# A nanobody against UPF0102 protein A2218_11480

Our target is UPF0102 protein A2218_11480, from unclassified Elusimicrobiota.

Target sequence: MSSSDLGRLAEDKAAEYLKTLGYKILDLRWGCPLGELDIVASEGGTMVFVEVRSRSSSSYGFPSETVTKKKQAKVIKAALSYLKAKNLKPEELRFDVIGFTGGAGEPEHIINAFEAGGYTF

Starting nanobody: QVQLVEYGGGSVQAGGYLRLSCVASGSTFNLVIMGWYRQAPGKERELVASIILDFMTSYADSVKGRFTISRDNAKNTVYLQMNSLKPEDTAVYYCAAVLLYDLEIKYWGQGTQVTVSS

The two are predicted to dock like this:
Amino acid sequence: MSSSDLGRLAEDKAAEYLKTLGYKILDLRWGCPLGELDIVASEGGTMVFVEVRSRSSSSYGFPSETVTKKKQAKVIKAALSYLKAKNLKPEELRFDVIGFTGGAGEPEHIINAFEAGGYTF
Amino acid sequence: QVQLVEYGGGSVQAGGYLRLSCVASGSTFNLVIMGWYRQAPGKERELVASIILDFMTSYADSVKGRFTISRDNAKNTVYLQMNSLKPEDTAVYYCAAVLLYDLEIKYWGQGTQVTVSS
Repeated sequence: MSSSDLGRLAEDKAAEYLKTLGYKILDLRWGCPLGELDIVASEGGTMVFVEVRSRSSSSYGFPSETVTKKKQAKVIKAALSYLKAKNLKPEELRFDVIGFTGGAGEPEHIINAFEAGGYTF
Repeated sequence: QVQLVEYGGGSVQAGGYLRLSCVASGSTFNLVIMGWYRQAPGKERELVASIILDFMTSYADSVKGRFTISRDNAKNTVYLQMNSLKPEDTAVYYCAAVLLYDLEIKYWGQGTQVTVSS
């Protein structure tokens, strides 16, 4: 199984998990020249951009720091491109991380894992 | 690559109003965030209001309900409507903008003086 197949599997599992929590899935694997979005979802009036990560073995505390500042910037650029392309004007934006450790367990869902710090004035 | 020019500053009495505008020129297609900062003498520059794209606005607590930011993409212009002005609003007001290409770099205008007399 290729690394891209494993990534798609993780993203699909994360999307199903979010549906069990009542999120509406709007898009999967949306891309633009500036970056990629794993999952675009909504929870109430909040548009939620979810980065999916998986690890086979790592230190305890799968933290938001595994999403580097450089990756955060790409996700933020892609999110703003998405809103522009879809002509969407959500009330709020949120960036979450869902991580899988060791395969079959419950995912770790970090709500509001990073902010669009590059444009917080 | 992007130039920002502020207009509309001046002197008014407390309780008055002013409307600032900031015209962007150059490579403006990808301006994603625009906003207003202010700096009073001897103080640090502080964020007053910001707008993401043309709809998601944010305000400093000190100006909420009195100031309104808006953006006209056709004119590449952002506005700050300043109502119920107080002497504490006296400052140089600066326009700022961020391009989608590099969210870490802010472009700045030269500033426009706003003076509110009691």

Every structure and binding effect we discuss is a computed prediction, and none is an experimental finding.

## Around the target's C-terminal Phe121

Trial 1 puts S50I/L99D/D102K into the starting nanobody, our first parent, numbered sequentially along the chain. Its Ser50, in CDR2, lies against the target's Phe121. In CDR3, Leu99 has no lasting contact and Asp102 grazes the target's Lys77. The variant ranks far worse, with no reliable placement on the target. A lysine beside Lys77 could be repelled, but we cannot separate the three mutations.

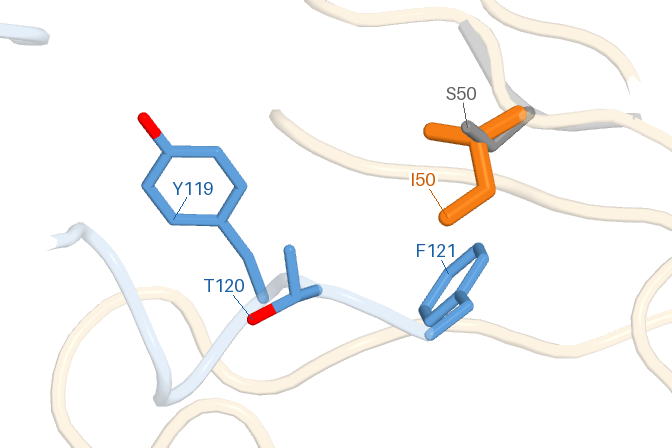
S50I near target Tyr119 and Phe121, overlaid on the parent's pose, with the old side chain gray, the new one orange and target residues blue. In every panel, a dashed line is a polar contact in that particular model; the discussion ignores those that don't recur across predictions.

Trial 2 is S50L/K106L. Both Ser50 and CDR3's Lys106 rest against the target's Phe121. This pair also ranks far worse, and its pose is uncertain. Leucine seems a natural partner for an aromatic ring, so perhaps its shape is the difficulty here.

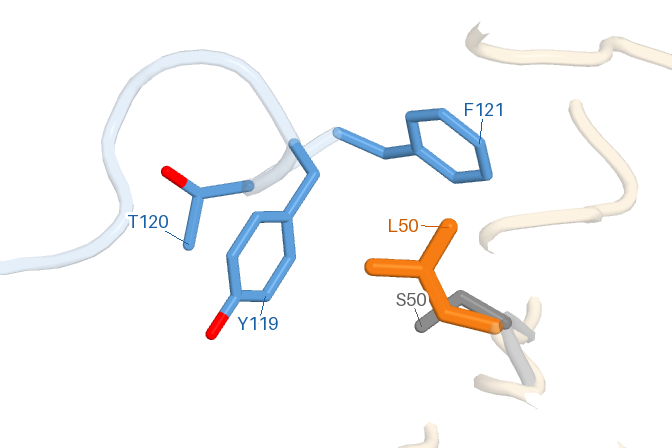
S50L on the parent's pose, beside target Tyr119, Thr120 and Phe121.

Trial 3 combines I52L/D54N/L100Y/Y101I. In CDR2, Ile52 brushes the target's Leu80 and Asp54 forms a salt bridge with its Lys89. Leu100 meets the target's Leu34, Lys77 and Leu80, while Tyr101 touches Leu34 and makes a backbone hydrogen bond to Lys77. The result ranks worse and cannot be placed with confidence. Neutral asparagine gives up the charge pair, which may be part of the cost.

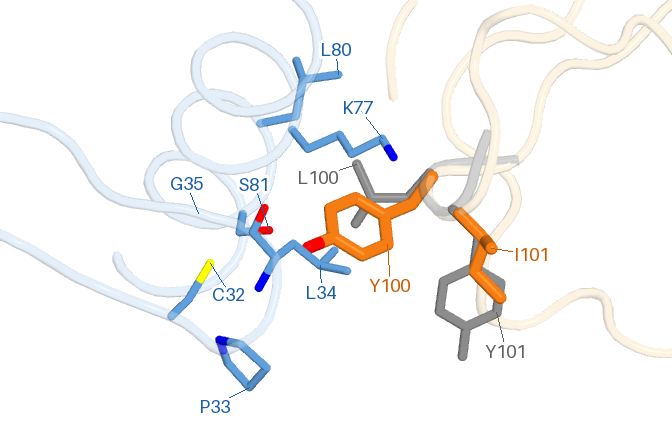
L100Y/Y101I overlaid on the parent's pose, near target Leu34, Lys77 and Leu80.

In trial 4 we have S50K/D102S/L103Y. Ser50 is by the target's Phe121, Asp102 skims its Lys77, and Leu103 leans on its Ile76 and Lys77. The design ranks far worse, without a dependable pose. Adding a positive charge and removing a negative one plausibly suits this lysine-rich surface poorly.

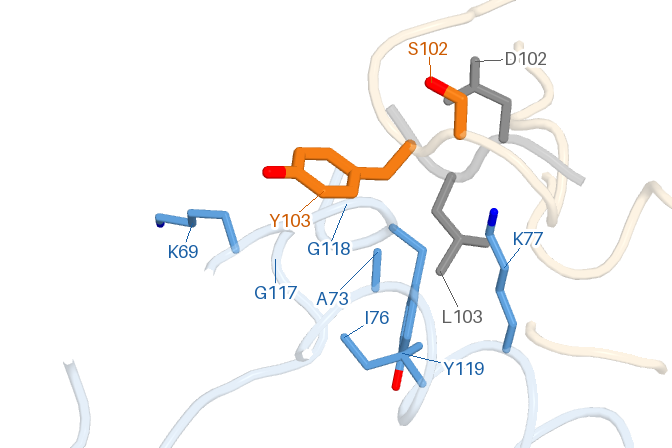
L103Y/D102S on the parent's pose, with target Ala73, Ile76 and Lys77.

Trial 5, V32G/G35E/S50N, reaches into CDR1. Val32 contacts the target's Leu80, while Gly35 lightly touches its Phe121, which Ser50 also flanks. It ranks far worse, and the binding mode is unresolved. Glycine strips away a hydrophobic side chain, and glutamate may force a charge into a tight space by the ring.

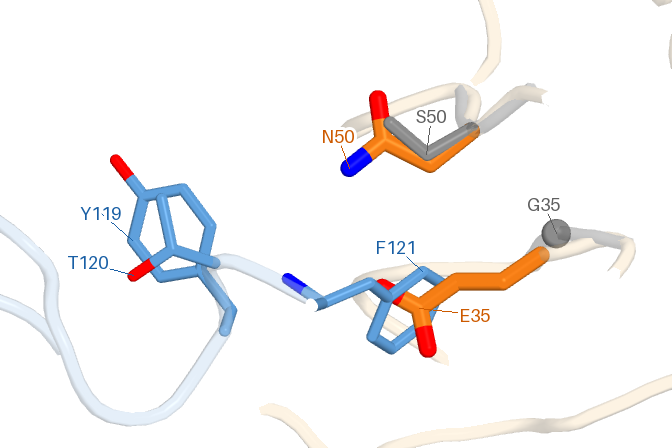
S50N/G35E superimposed on the parent's pose, next to target Phe121.

## CDR2 and the base of CDR3

Trial 6 brings L53M/V98W. Leu53 in CDR2 sits against the target's Leu83, and Val98 in CDR3 against its Phe121. The pair ranks far worse, leaving no trustworthy complex. Methionine is a modest change from leucine, so crowding by tryptophan is the likelier explanation, though neither is tested alone.

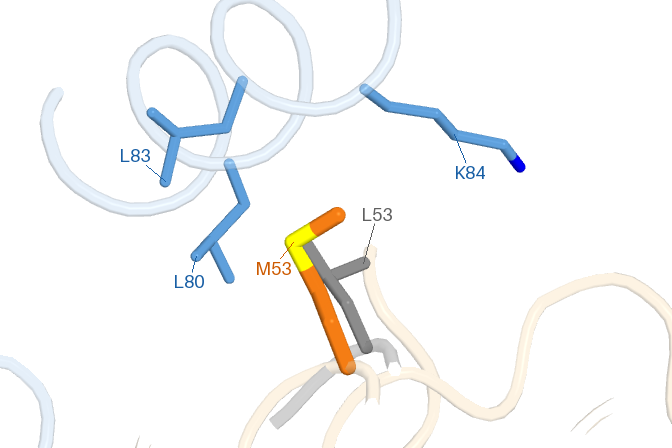
L53M beside target Leu80, Leu83 and Lys84.

Trial 7 makes the conservative set M34L/D54N/L103I/E104D. The binder's Met34 just reaches the target's Phe121, Asp54 pairs with Lys89, Leu103 touches Ile76 and Lys77, and Glu104 has no persistent partner. This one ranks worse, with a doubtful pose. D54N has now appeared in two setbacks, which suggests that its lost charge matters without proving it.

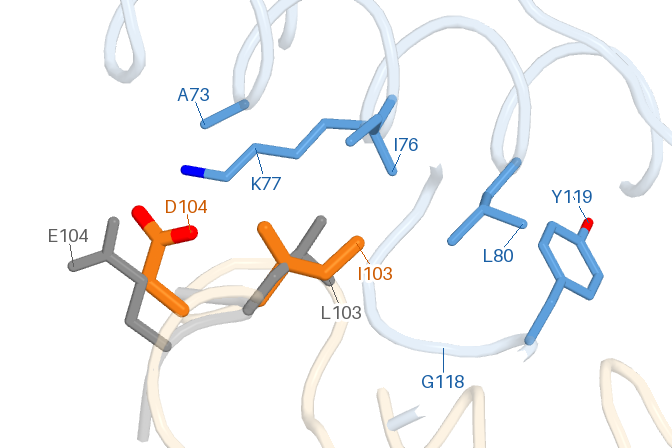
L103I/E104D near target Ile76, Lys77 and Tyr119.

For trial 8, take F55Y/A96P. Phe55 in CDR2 covers the target's Lys89 and Pro90, and Ala96, at the base of CDR3, is in faint contact with its Phe121. The variant ranks far worse and finds no convincing position. Proline lacks a backbone hydrogen-bond donor and could distort the strand leading into CDR3, although tyrosine's hydroxyl may contribute too.

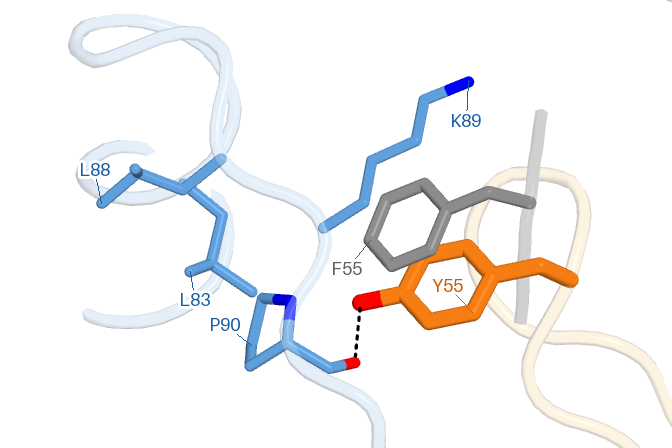
F55Y with target Leu88, Lys89 and Pro90.

Trial 9 is V32F/G35S/A96G. Val32 lies on the target's Leu80, and little Gly35 and Ala96 border its Phe121. Again the design ranks far worse, with its placement uncertain. One reading is that the space around Phe121 tolerates little reshaping, and another is that phenylalanine is too large at position 32.

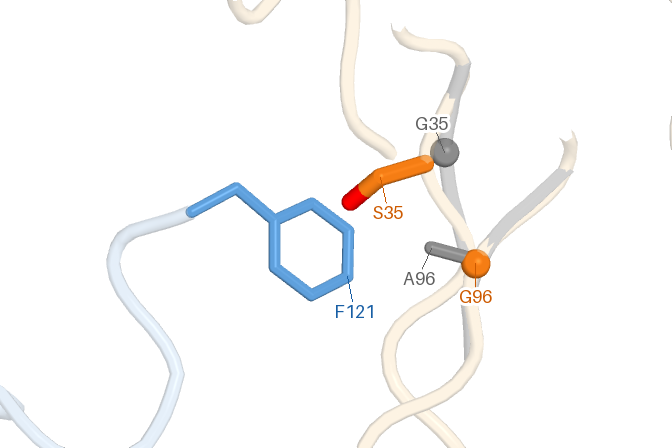
G35S/A96G on the parent's pose, beside target Phe121.

## Along the target's helix, from Lys77 to Lys84

Trial 10 tests N30Q/Y101V. Asn30 in CDR1 grazes the target's Lys84, and Tyr101 has its ring by the target's Leu34 and its backbone bonded to Lys77. The variant ranks about the same, so the parent stays. Gln30 holds no regular contact, and Val101 loses Leu34 but keeps the hydrogen bond. A backbone bond needs no particular side chain, and the ring appears dispensable.

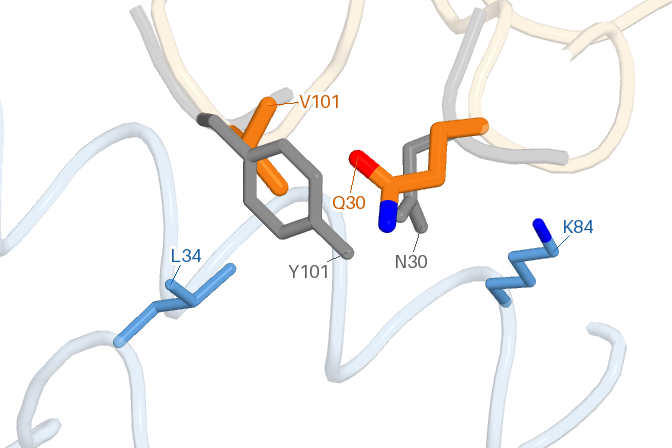
Y101V/N30Q with target Leu34 and Lys84.

Trial 11 introduces F29M/I52V/L53R. Phe29 in CDR1 makes a backbone hydrogen bond to the target's Lys84, Ile52 skims its Leu80, and Leu53 meets its Leu83. The combination ranks worse, and no clear pose emerges. Arginine brings a positive charge to a hydrophobic patch bordered by Lys84, a plausible mismatch.

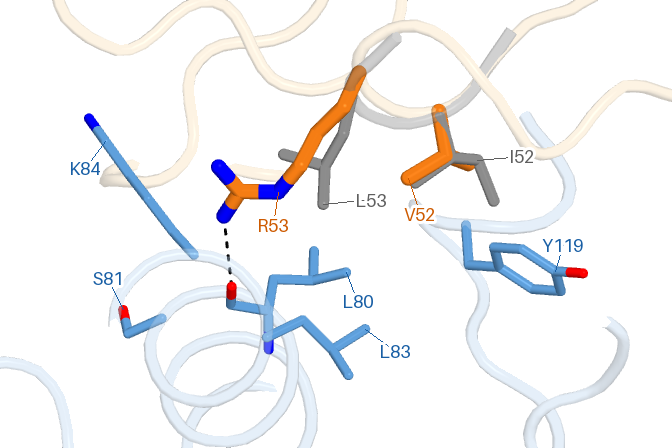
L53R/I52V near target Leu80, Leu83 and Lys84.

With trial 12 come G35P/F55Q/D102Q. Gly35 and Asp102 lightly touch the target's Phe121 and Lys77, respectively, while Phe55 lies over its Lys89 and Pro90. The outcome ranks far worse, with no secure placement. Proline may disturb the binder's strand, and glutamine offers no ring to set against Pro90. Three different replacements of Gly35 have now accompanied large setbacks.

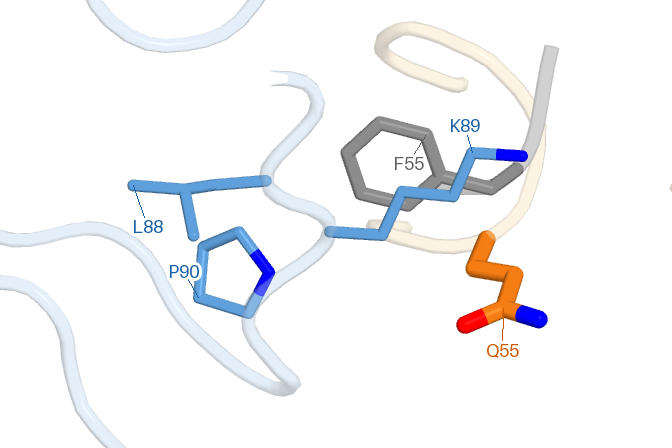
F55Q beside target Leu88, Lys89 and Pro90.

Trial 13 pairs F29D/I52H. Phe29 reaches the target's Lys84 through its backbone, and Ile52 sits at the edge of its Leu80. The pair ranks far worse, and the complex is poorly defined. Histidine's polar ring may be a poor substitute for isoleucine beside a leucine.

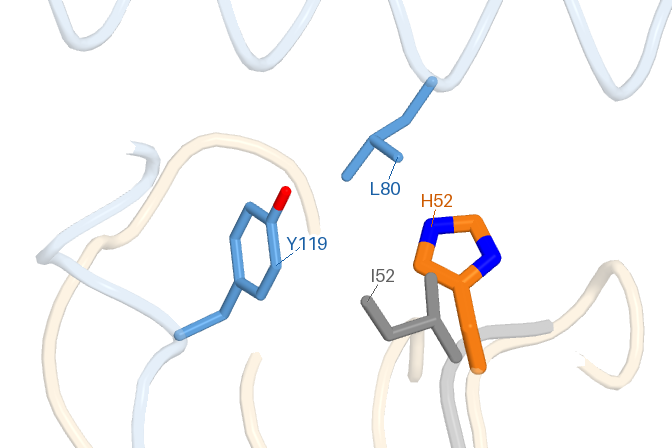
I52H overlaid on the parent's pose, with target Leu80 and Tyr119.

Trial 14 carries N30A/I52N/L100H/L103I. Asn30 and Ile52 brush the target's Lys84 and Leu80, respectively. Leu100 spans its Leu34, Lys77 and Leu80, and Leu103 rests on its Ile76 and Lys77. This variant ranks far worse, again without a credible pose. Two hydrophobic neighbours of Leu80 turn polar together, which probably suits that patch badly.

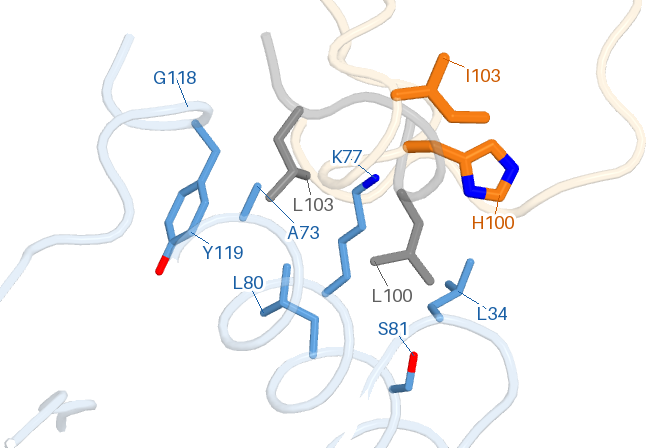
L100H/L103I on the parent's pose, near target Leu34, Lys77 and Leu80.

Trial 15 is F29D/L53F. Phe29 has its backbone bond to the target's Lys84, and Leu53 contacts its Leu83. The variant ranks better and becomes the parent. Phe53 now spreads over Leu80, Leu83 and Lys84, while Asp29 only grazes Lys84. There are losses in CDR3: Leu100 leaves the target's Lys77, Tyr101 drops its bond to that lysine, and Leu103 leaves Ile76. The broader ring at 53 is a plausible source of the gain, though it is not isolated. Since F29D is accepted here, suspicion in trial 13 falls more heavily on I52H.

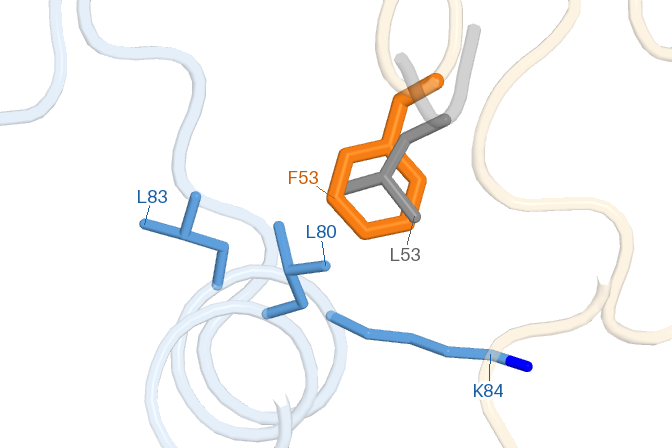
L53F with target Leu80, Leu83 and Lys84.

Trial 16 applies V98D/L100I/Y101N to this new parent. Val98 touches the target's Phe121, Leu100 its Leu34 and Leu80, and Tyr101 its Leu34. The design ranks better, and all three mutations are carried forward. Asp98 forms a salt bridge with Lys77, Ile100 lies on Leu80 and Ser81, and Asn101 hardly reaches Leu34.

The pose also shifts. The binder's Ile33 gains the target's Leu80 and Tyr119, and Ile52 settles onto Leu80. Meanwhile Val32 loses Leu80, and Leu47 and Ser50 lose Phe121. The new charge pair and the rearranged hydrophobic contacts may both help.

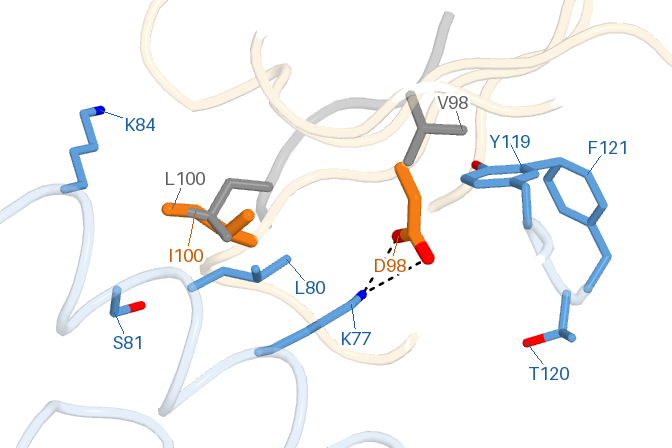
L100I/V98D near target Lys77, Leu80, Ser81 and Phe121.

## The target's Lys89 loop and C-terminal tail

Trial 17 makes F55D/I100V. In the current parent, Phe55 rests on the target's Lys89, and Ile100 on its Leu80 and Ser81. The pair ranks far worse, with no reliable pose. Aspartate might seem a good match for lysine, but the ring may be serving to cover the lysine's hydrocarbon stem. Valine also shortens the reach toward Leu80, so either mutation could be responsible.

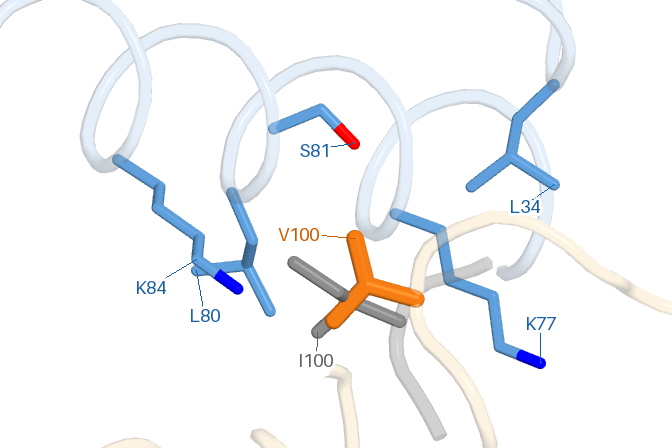
I100V beside target Lys77, Leu80 and Ser81.

Trial 18 combines S50I/F55W/S58N/L99D. Ser50 now has no stable contact, Phe55 touches the target's Lys89, Ser58 in CDR2 lies against its Gly117, and Leu99 makes a backbone hydrogen bond to its Lys77. The variant ranks better and replaces the parent.

Ile50 reaches the target's Phe121, and Trp55 covers both Lys89 and Pro90. Asn58 stays against Gly117 and adds a hydrogen bond to its backbone, while Asp99 keeps the bond to Lys77. The binder's Val32 also regains Leu80, and Asn101 meets the target's Pro33. Several additions probably share the credit. Notice that S50I and L99D both appeared in trial 1. Either D102K was the trouble there, or these mutations need the shifted pose or their new companions.

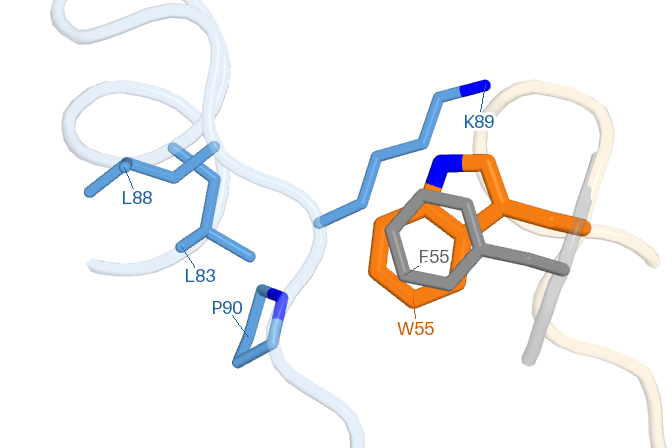
F55W with target Leu83, Leu88, Lys89 and Pro90.

## What this target wants from a binder

The best design is that of trial 18, carrying F29D/S50I/L53F/F55W/S58N/V98D/L99D/L100I/Y101N. It ranks far better than the start, and its predicted interface is moderately confident.

Final nanobody: QVQLVEYGGGSVQAGGYLRLSCVASGSTDNLVIMGWYRQAPGKERELVAIIIFDWMTNYADSVKGRFTISRDNAKNTVYLQMNSLKPEDTAVYYCAADDINDLEIKYWGQGTQVTVSS

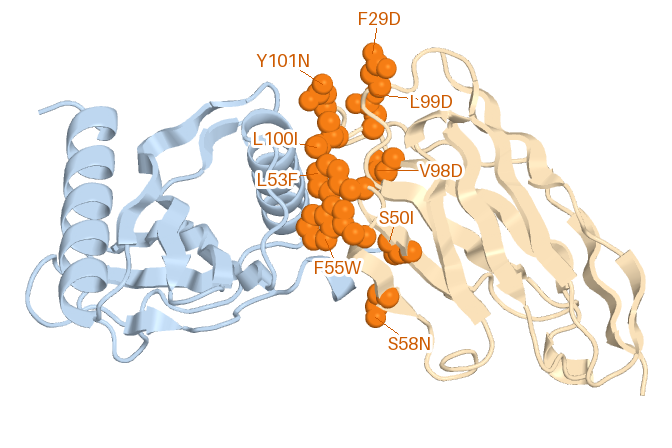
The whole final complex, with the target pale blue, the binder pale orange and side chains that differ from the start as orange spheres.

The predictions favor hydrophobic cover on the target's helix. The binder's Val32, Ile33, Ile52, Phe53 and Ile100 gather around Leu80, with the Phe53 ring extending to Leu83 and Lys84. They also favor a large aromatic at position 55, where tryptophan covers the target's Lys89 and Pro90, with neighbouring Met56 against its Leu93.

The target's Phe121 is a second hydrophobic anchor, surrounded by the binder's Ile33, Ile50 and Ala96 and by framework Tyr37 and Trp108. Nearby, the amide of Asn58 bonds to the backbone of the target's Gly117.

For the lysines, the predictions favor acidic and hydrogen-bonding partners. The binder's Asp98 pairs with the target's Lys77 and hydrogen bonds to its Tyr119. Asp99 and Asp102 bind Lys77 through their backbones, while the Asp29 backbone and Asn30 engage Lys84. The binder's Lys106 also bonds to Tyr119, but leaves a like charge close to Lys77.

What to avoid is less certain, because mutations always come in groups. The predictions lean against adding positive charge near these lysines, placing polar residues at binder position 52, removing the ring at 55, and replacing Gly35 or Ala96. They favor keeping those two residues small beside the target's Phe121, covering Leu80 with hydrophobic side chains, and giving Lys77 an acidic partner.